Interviewer: How can a nanobody grip a site that mixes exposed backbone, histidines, charges and hydrophobic patches? Our target is an NHR domain-containing protein from Tetraodon nigroviridis.

Target: HSCGGSCLGPLTFHCQVLGDKVSLSHGCRLATRMESTFKNGLVFSSRPVSLKEKIHLKVVRSAPNWHGALRVGFTSVHPAGRSLPLAPMAIPDLSEKPNHWAAAVHESYCTAGSELKFWVSSGGKMFLHVNDKDLEILQGVDVSKPLWAMIDIYGQTSSIFL

Starting nanobody: QVQLQESGGGLVQAGGSLRLSCAASGNIYSIYFMGWYRQAPGKERELVAGIKSGGRTYYADSVKGRFTISRDNAKNTVYLQMNSLKPEDTAVYYCAVEAILGRDIVVTRTYWGQGTQVTVSS

Designer: It must match polar partners while covering nonpolar surface. Every structure and binding verdict here is computed, not measured. Numbering is sequential along each chain, and all substitutions are in the binder.

Interviewer: With glycine in place of Ile100 and phenylalanine in place of Thr110, both in CDR3, do we lose affinity?

Designer: No, predicted affinity is kept. Phenylalanine extends threonine's contact with target Ile91 to Arg71 and Ala104, while glycine gives up a glancing touch on target His106. We keep the starting nanobody as the working design.

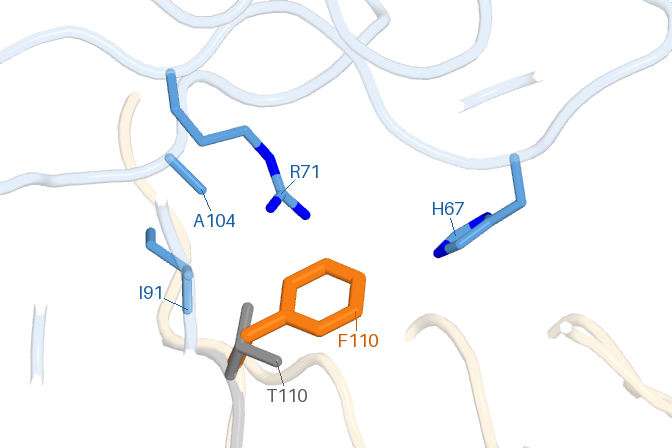
Phenylalanine in place of Thr110 near target Arg71, Ile91 and Ala104, with the old side chain gray, the new orange and the target blue. These views use one predicted model apiece and draw its polar contacts as dashes; the discussion ignores those that don't recur across predictions.

Interviewer: Rate glutamine in place of Glu98 with asparagine in place of Val106, in CDR3.

Designer: Harmful, the predictions suggest. Glu98 pairs with target Arg71, and Val106 rests against target Tyr109, Val130 and Leu135. Losing either charge or hydrophobicity could hurt, but this mutant cannot be placed reliably.

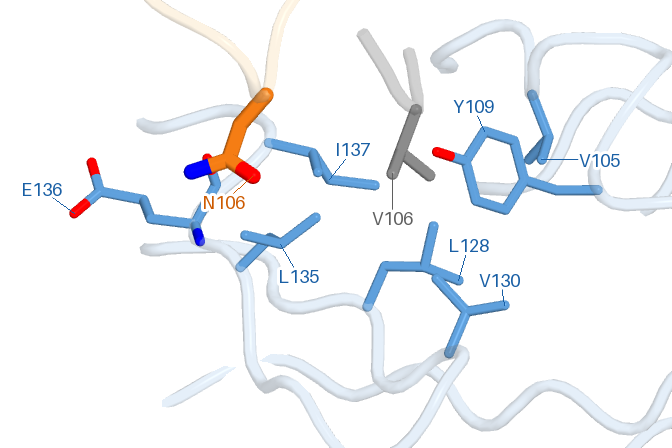
Asparagine in place of Val106, overlaid on the earlier pose, near target Tyr109, Val130 and Leu135.

Interviewer: Is threonine in place of CDR3's Ile105, with histidine in place of Thr110, favourable or unfavourable?

Designer: Neither; it looks neutral in the model. Threonine trades packing for a hydrogen bond to target Tyr109, and histidine bonds to target Arg71. These bonds may only repay the cost of shedding water.

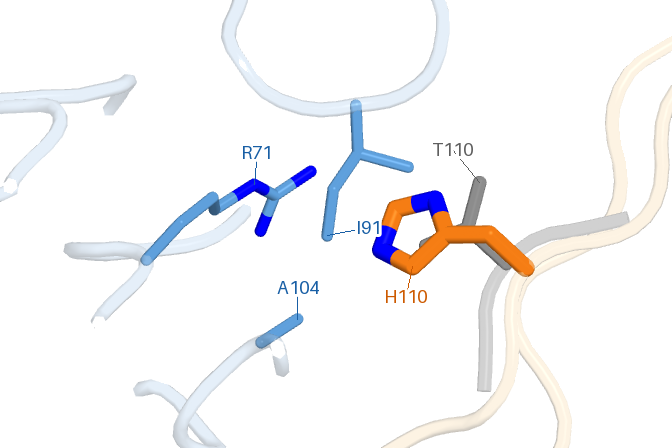
Histidine in place of Thr110, near target Arg71, Ile91 and Ala104.

Interviewer: Briefly: phenylalanine in place of both Tyr58 and Ile100, and binding?

Designer: Predicted to improve. Phe100 lies against target His106, which isoleucine only grazes, while CDR2's position 58 loosens its contact with target Trp66. Ring packing may explain the gain, though neither substitution is isolated. This becomes the working design.

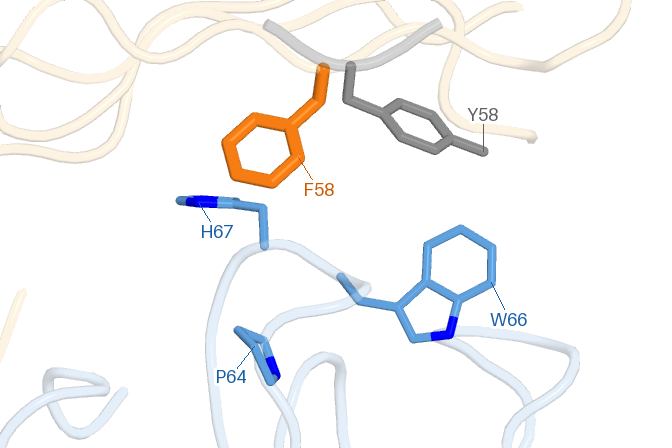
Phenylalanine in place of Tyr58, near target Pro64, Trp66 and His67.

Interviewer: Should I prioritize tyrosine in place of Glu98 with leucine in place of Val106?

Designer: No, predicted binding falls sharply. The carboxylate engaging target His67 and Arg71 disappears, and both replacements are bulkier, but without a trustworthy pose the cause is uncertain.

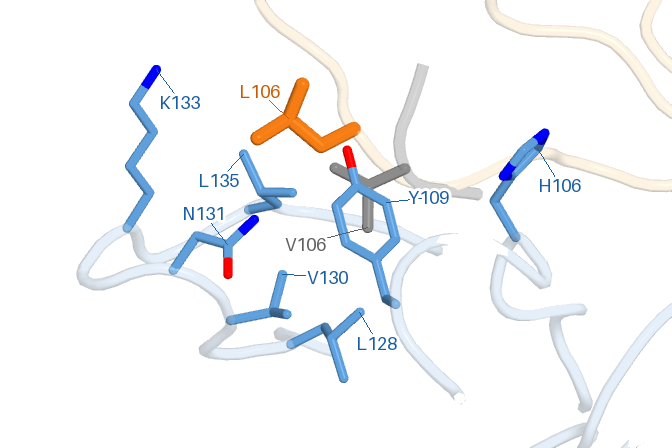
Leucine in place of Val106, near target Tyr109, Val130 and Leu135.

Interviewer: With aspartate in place of CDR1's Tyr32, do we lose affinity?

Designer: No, we are predicted to gain it. Tyrosine touches target His67, His106 and Glu107, hydrogen-bonding to the last. Aspartate instead bonds to that His106, apparently outweighing repulsion from the nearby glutamate. We carry it forward.

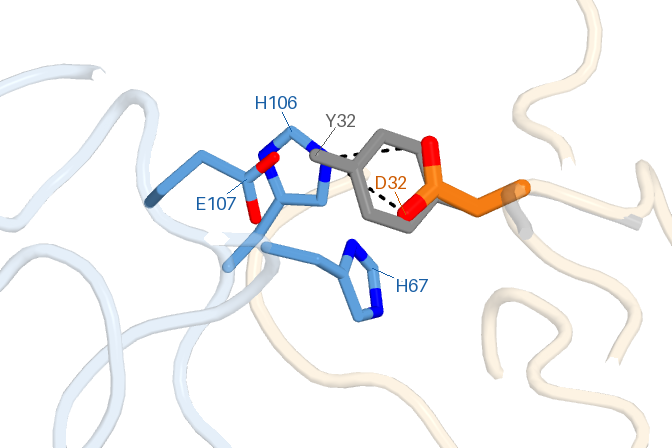
Aspartate in place of Tyr32, near target His67, His106 and Glu107.

Interviewer: Rate aspartate in place of Glu98 with glycine in place of Phe100.

Designer: Very harmful, by prediction. The shorter acid loses the salt bridge to target Arg71 and hardly reaches His67, while glycine abandons target His106. Either loss could be responsible.

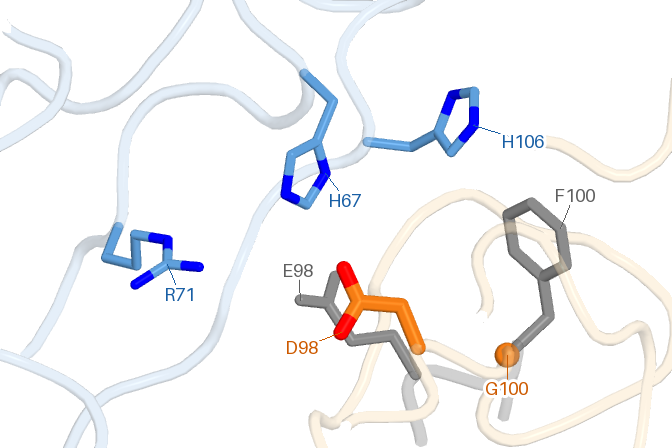
Aspartate in place of Glu98 and glycine in place of Phe100, near target His67, Arg71 and His106.

Interviewer: Is leucine in place of Ile105, with tyrosine in place of CDR3's Arg109, favourable or unfavourable?

Designer: Favourable, as modelled. Arginine has no stable partner, whereas tyrosine hydrogen-bonds to the backbone of target Ile137. Leucine touches target Tyr109 less than isoleucine does. The new bond is a plausible but unproven cause, and both substitutions join the working design.

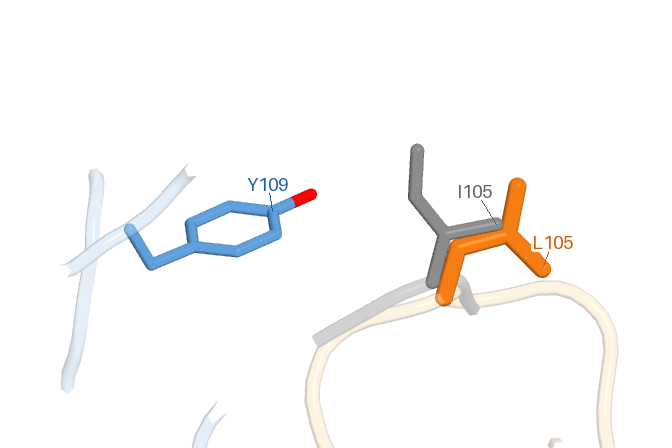
Leucine in place of Ile105, near target Tyr109.

Interviewer: Briefly: leucine in place of both Phe58 and the binder's Tyr109?

Designer: It impairs predicted binding. Position 58 still meets target His67, but leucine at 109 cannot hydrogen-bond to target Ile137, a loss that new contacts elsewhere seemingly fail to repay.

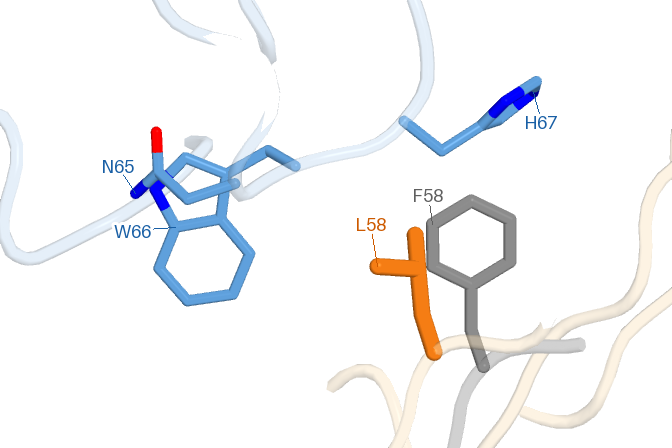
Leucine in place of Phe58, near target Asn65, Trp66 and His67.

Interviewer: Should I prioritize valine in place of CDR3's Thr108?

Designer: No, expected binding falls. The backbone bond to target Ala104 survives and valine adds packing against target His106, so the contacts don't explain it. The two side chains have similar shapes, suggesting that threonine's hydroxyl matters.

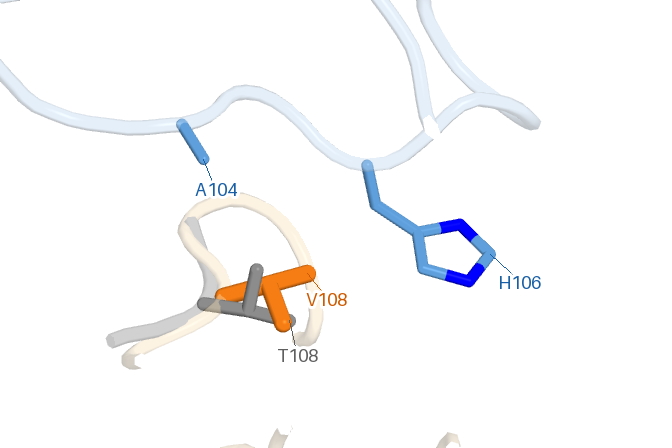
Valine in place of Thr108, near target Ala104 and His106.

Interviewer: With asparagine in place of CDR2's Gly54, do we lose affinity?

Designer: No, computed affinity holds. Neither residue makes lasting contact with the target, and we retain glycine.

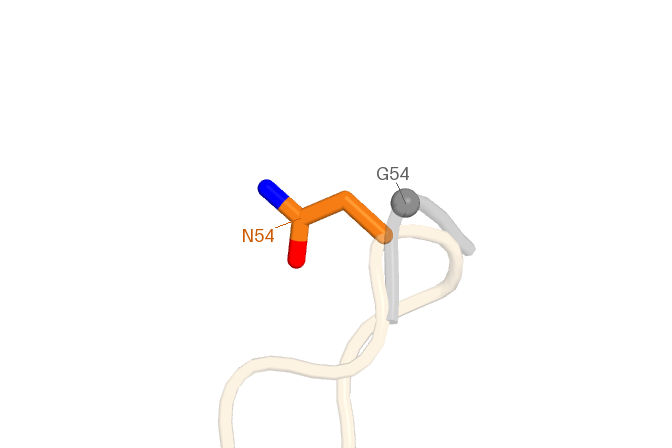
Asparagine in place of Gly54, with no target residue close enough to draw.

Interviewer: Rate methionine in place of Phe100.

Designer: Strongly harmful, in the predictions. Methionine still lies against target His106, so contact alone doesn't account for it. A rigid, flat ring may suit that histidine better than a flexible chain does.

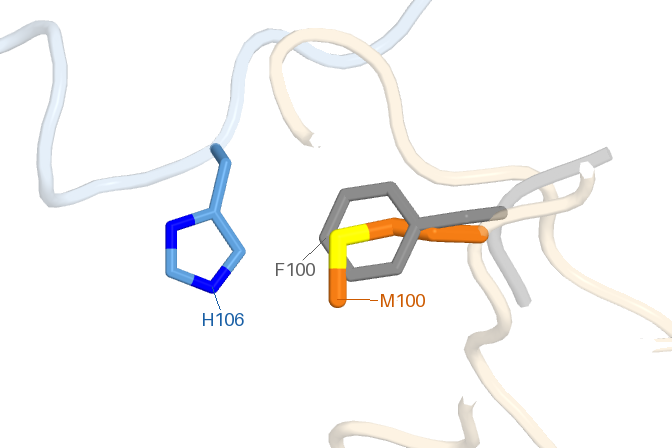
Methionine in place of Phe100, near target His106.

Interviewer: Is isoleucine in place of both Phe100 and Thr108 favourable or unfavourable?

Designer: Very unfavourable, as computed. Position 100 now only brushes target His106, and binder Tyr109 loses its bond to target Ile137. Ile108 gains contact with that histidine, apparently without compensating.

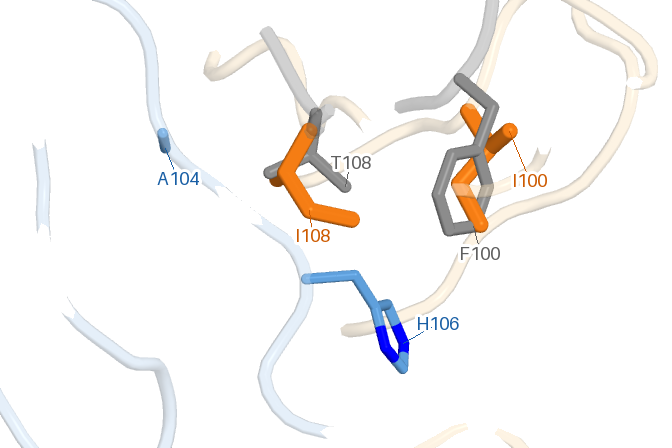
Isoleucine in place of Thr108 and Phe100, near target Ala104 and His106.

Interviewer: Briefly: isoleucine in place of Val106, with valine in place of the binder's Tyr109?

Designer: No clear predicted effect. Isoleucine keeps valine's contacts and adds target Val130, perhaps offsetting the lost bond from position 109 to target Ile137. The working design stands.

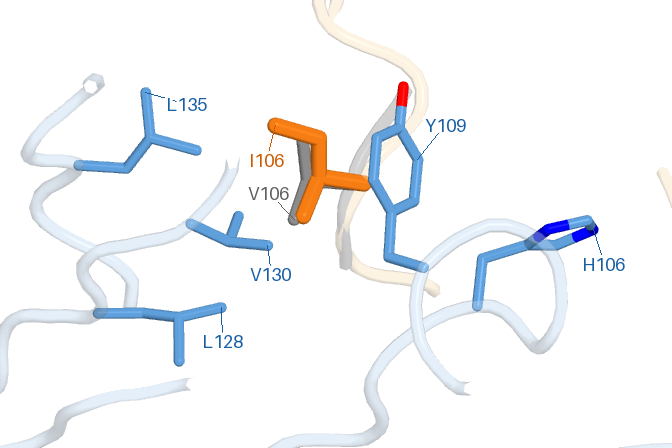
Isoleucine in place of Val106, near target Tyr109, Val130 and Leu135.

Interviewer: Should I prioritize serine in place of Phe100 with tyrosine in place of Thr108?

Designer: No, modelled binding drops steeply. Serine loses contact with target His106. Tyrosine reaches that histidine and keeps the backbone bond to target Ala104, but a ring here seems no substitute for Phe100.

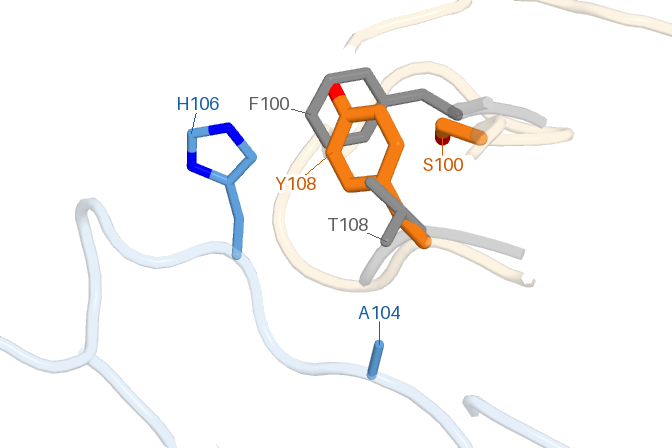
Tyrosine in place of Thr108 and serine in place of Phe100, near target Ala104 and His106.

Interviewer: With asparagine in place of CDR1's Phe33, do we lose affinity?

Designer: Yes, predicted affinity falls. Phenylalanine sits against target His67, which asparagine scarcely reaches. Binder Phe58 also leaves that histidine, and framework contacts with target Lys39 thin out, so the ring may steady the wider interface.

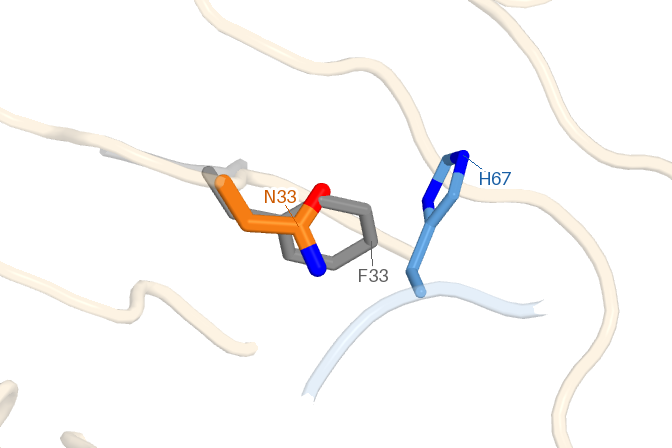
Asparagine in place of Phe33, near target His67.

Interviewer: Rate glutamine in place of Phe100 with isoleucine in place of Thr110.

Designer: Most likely neutral, by prediction. Glutamine only skims target His106, but isoleucine packs against target Ile91, which threonine just grazes, and against Ala104. That may compensate for the missing ring. Neither is carried forward.

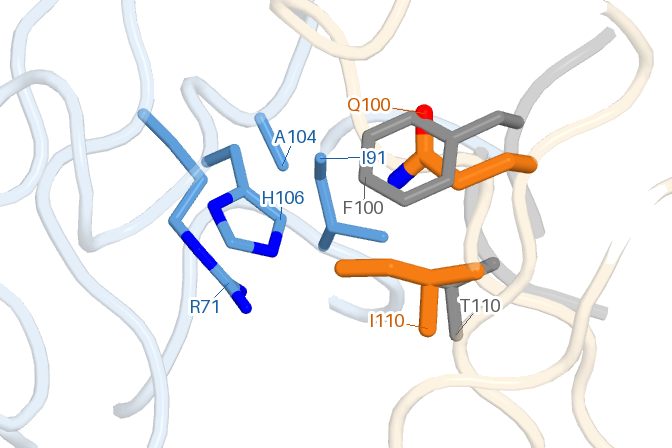
Isoleucine in place of Thr110 and glutamine in place of Phe100, near target Ile91, Ala104 and His106.

Interviewer: Which design comes out best?

Designer: The one carrying Asp32, Phe58, Phe100, Leu105 and Tyr109. Its predicted binding is far better than the starting nanobody's, with moderate confidence in the interface.

Final nanobody: QVQLQESGGGLVQAGGSLRLSCAASGNIYSIDFMGWYRQAPGKERELVAGIKSGGRTFYADSVKGRFTISRDNAKNTVYLQMNSLKPEDTAVYYCAVEAFLGRDLVVTYTYWGQGTQVTVSS

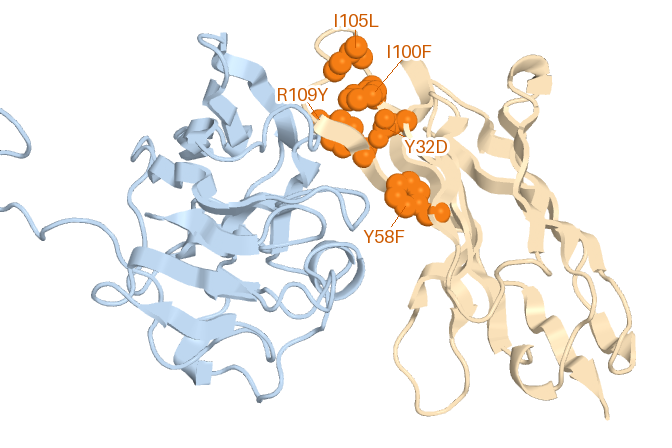
The final complex, with the target pale blue, the binder pale orange and the changed side chains as orange spheres.

Interviewer: So what does this target want from a binder?

Designer: The predictions favour a CDR3 whose backbone at positions 106 and 108 pairs with target His106 and Ala104. On the binder, they favour valine or perhaps isoleucine at 106, threonine at 108, and probably tyrosine at 109 to reach the target's backbone.

Each of the two target histidines at this site appears to suit an acid alongside an aromatic ring: binder Asp32 and Phe100 for His106, and binder Glu98 and Phe33 for His67, although Glu98 is never changed alone. Salt bridges from binder Glu44 and Lys52 to target Lys39 and Glu107 are also modelled, but go untested.

The predictions argue against removing either ring without compensation, or replacing Thr108 with a hydrophobic residue. An added contact does not by itself mean better predicted binding.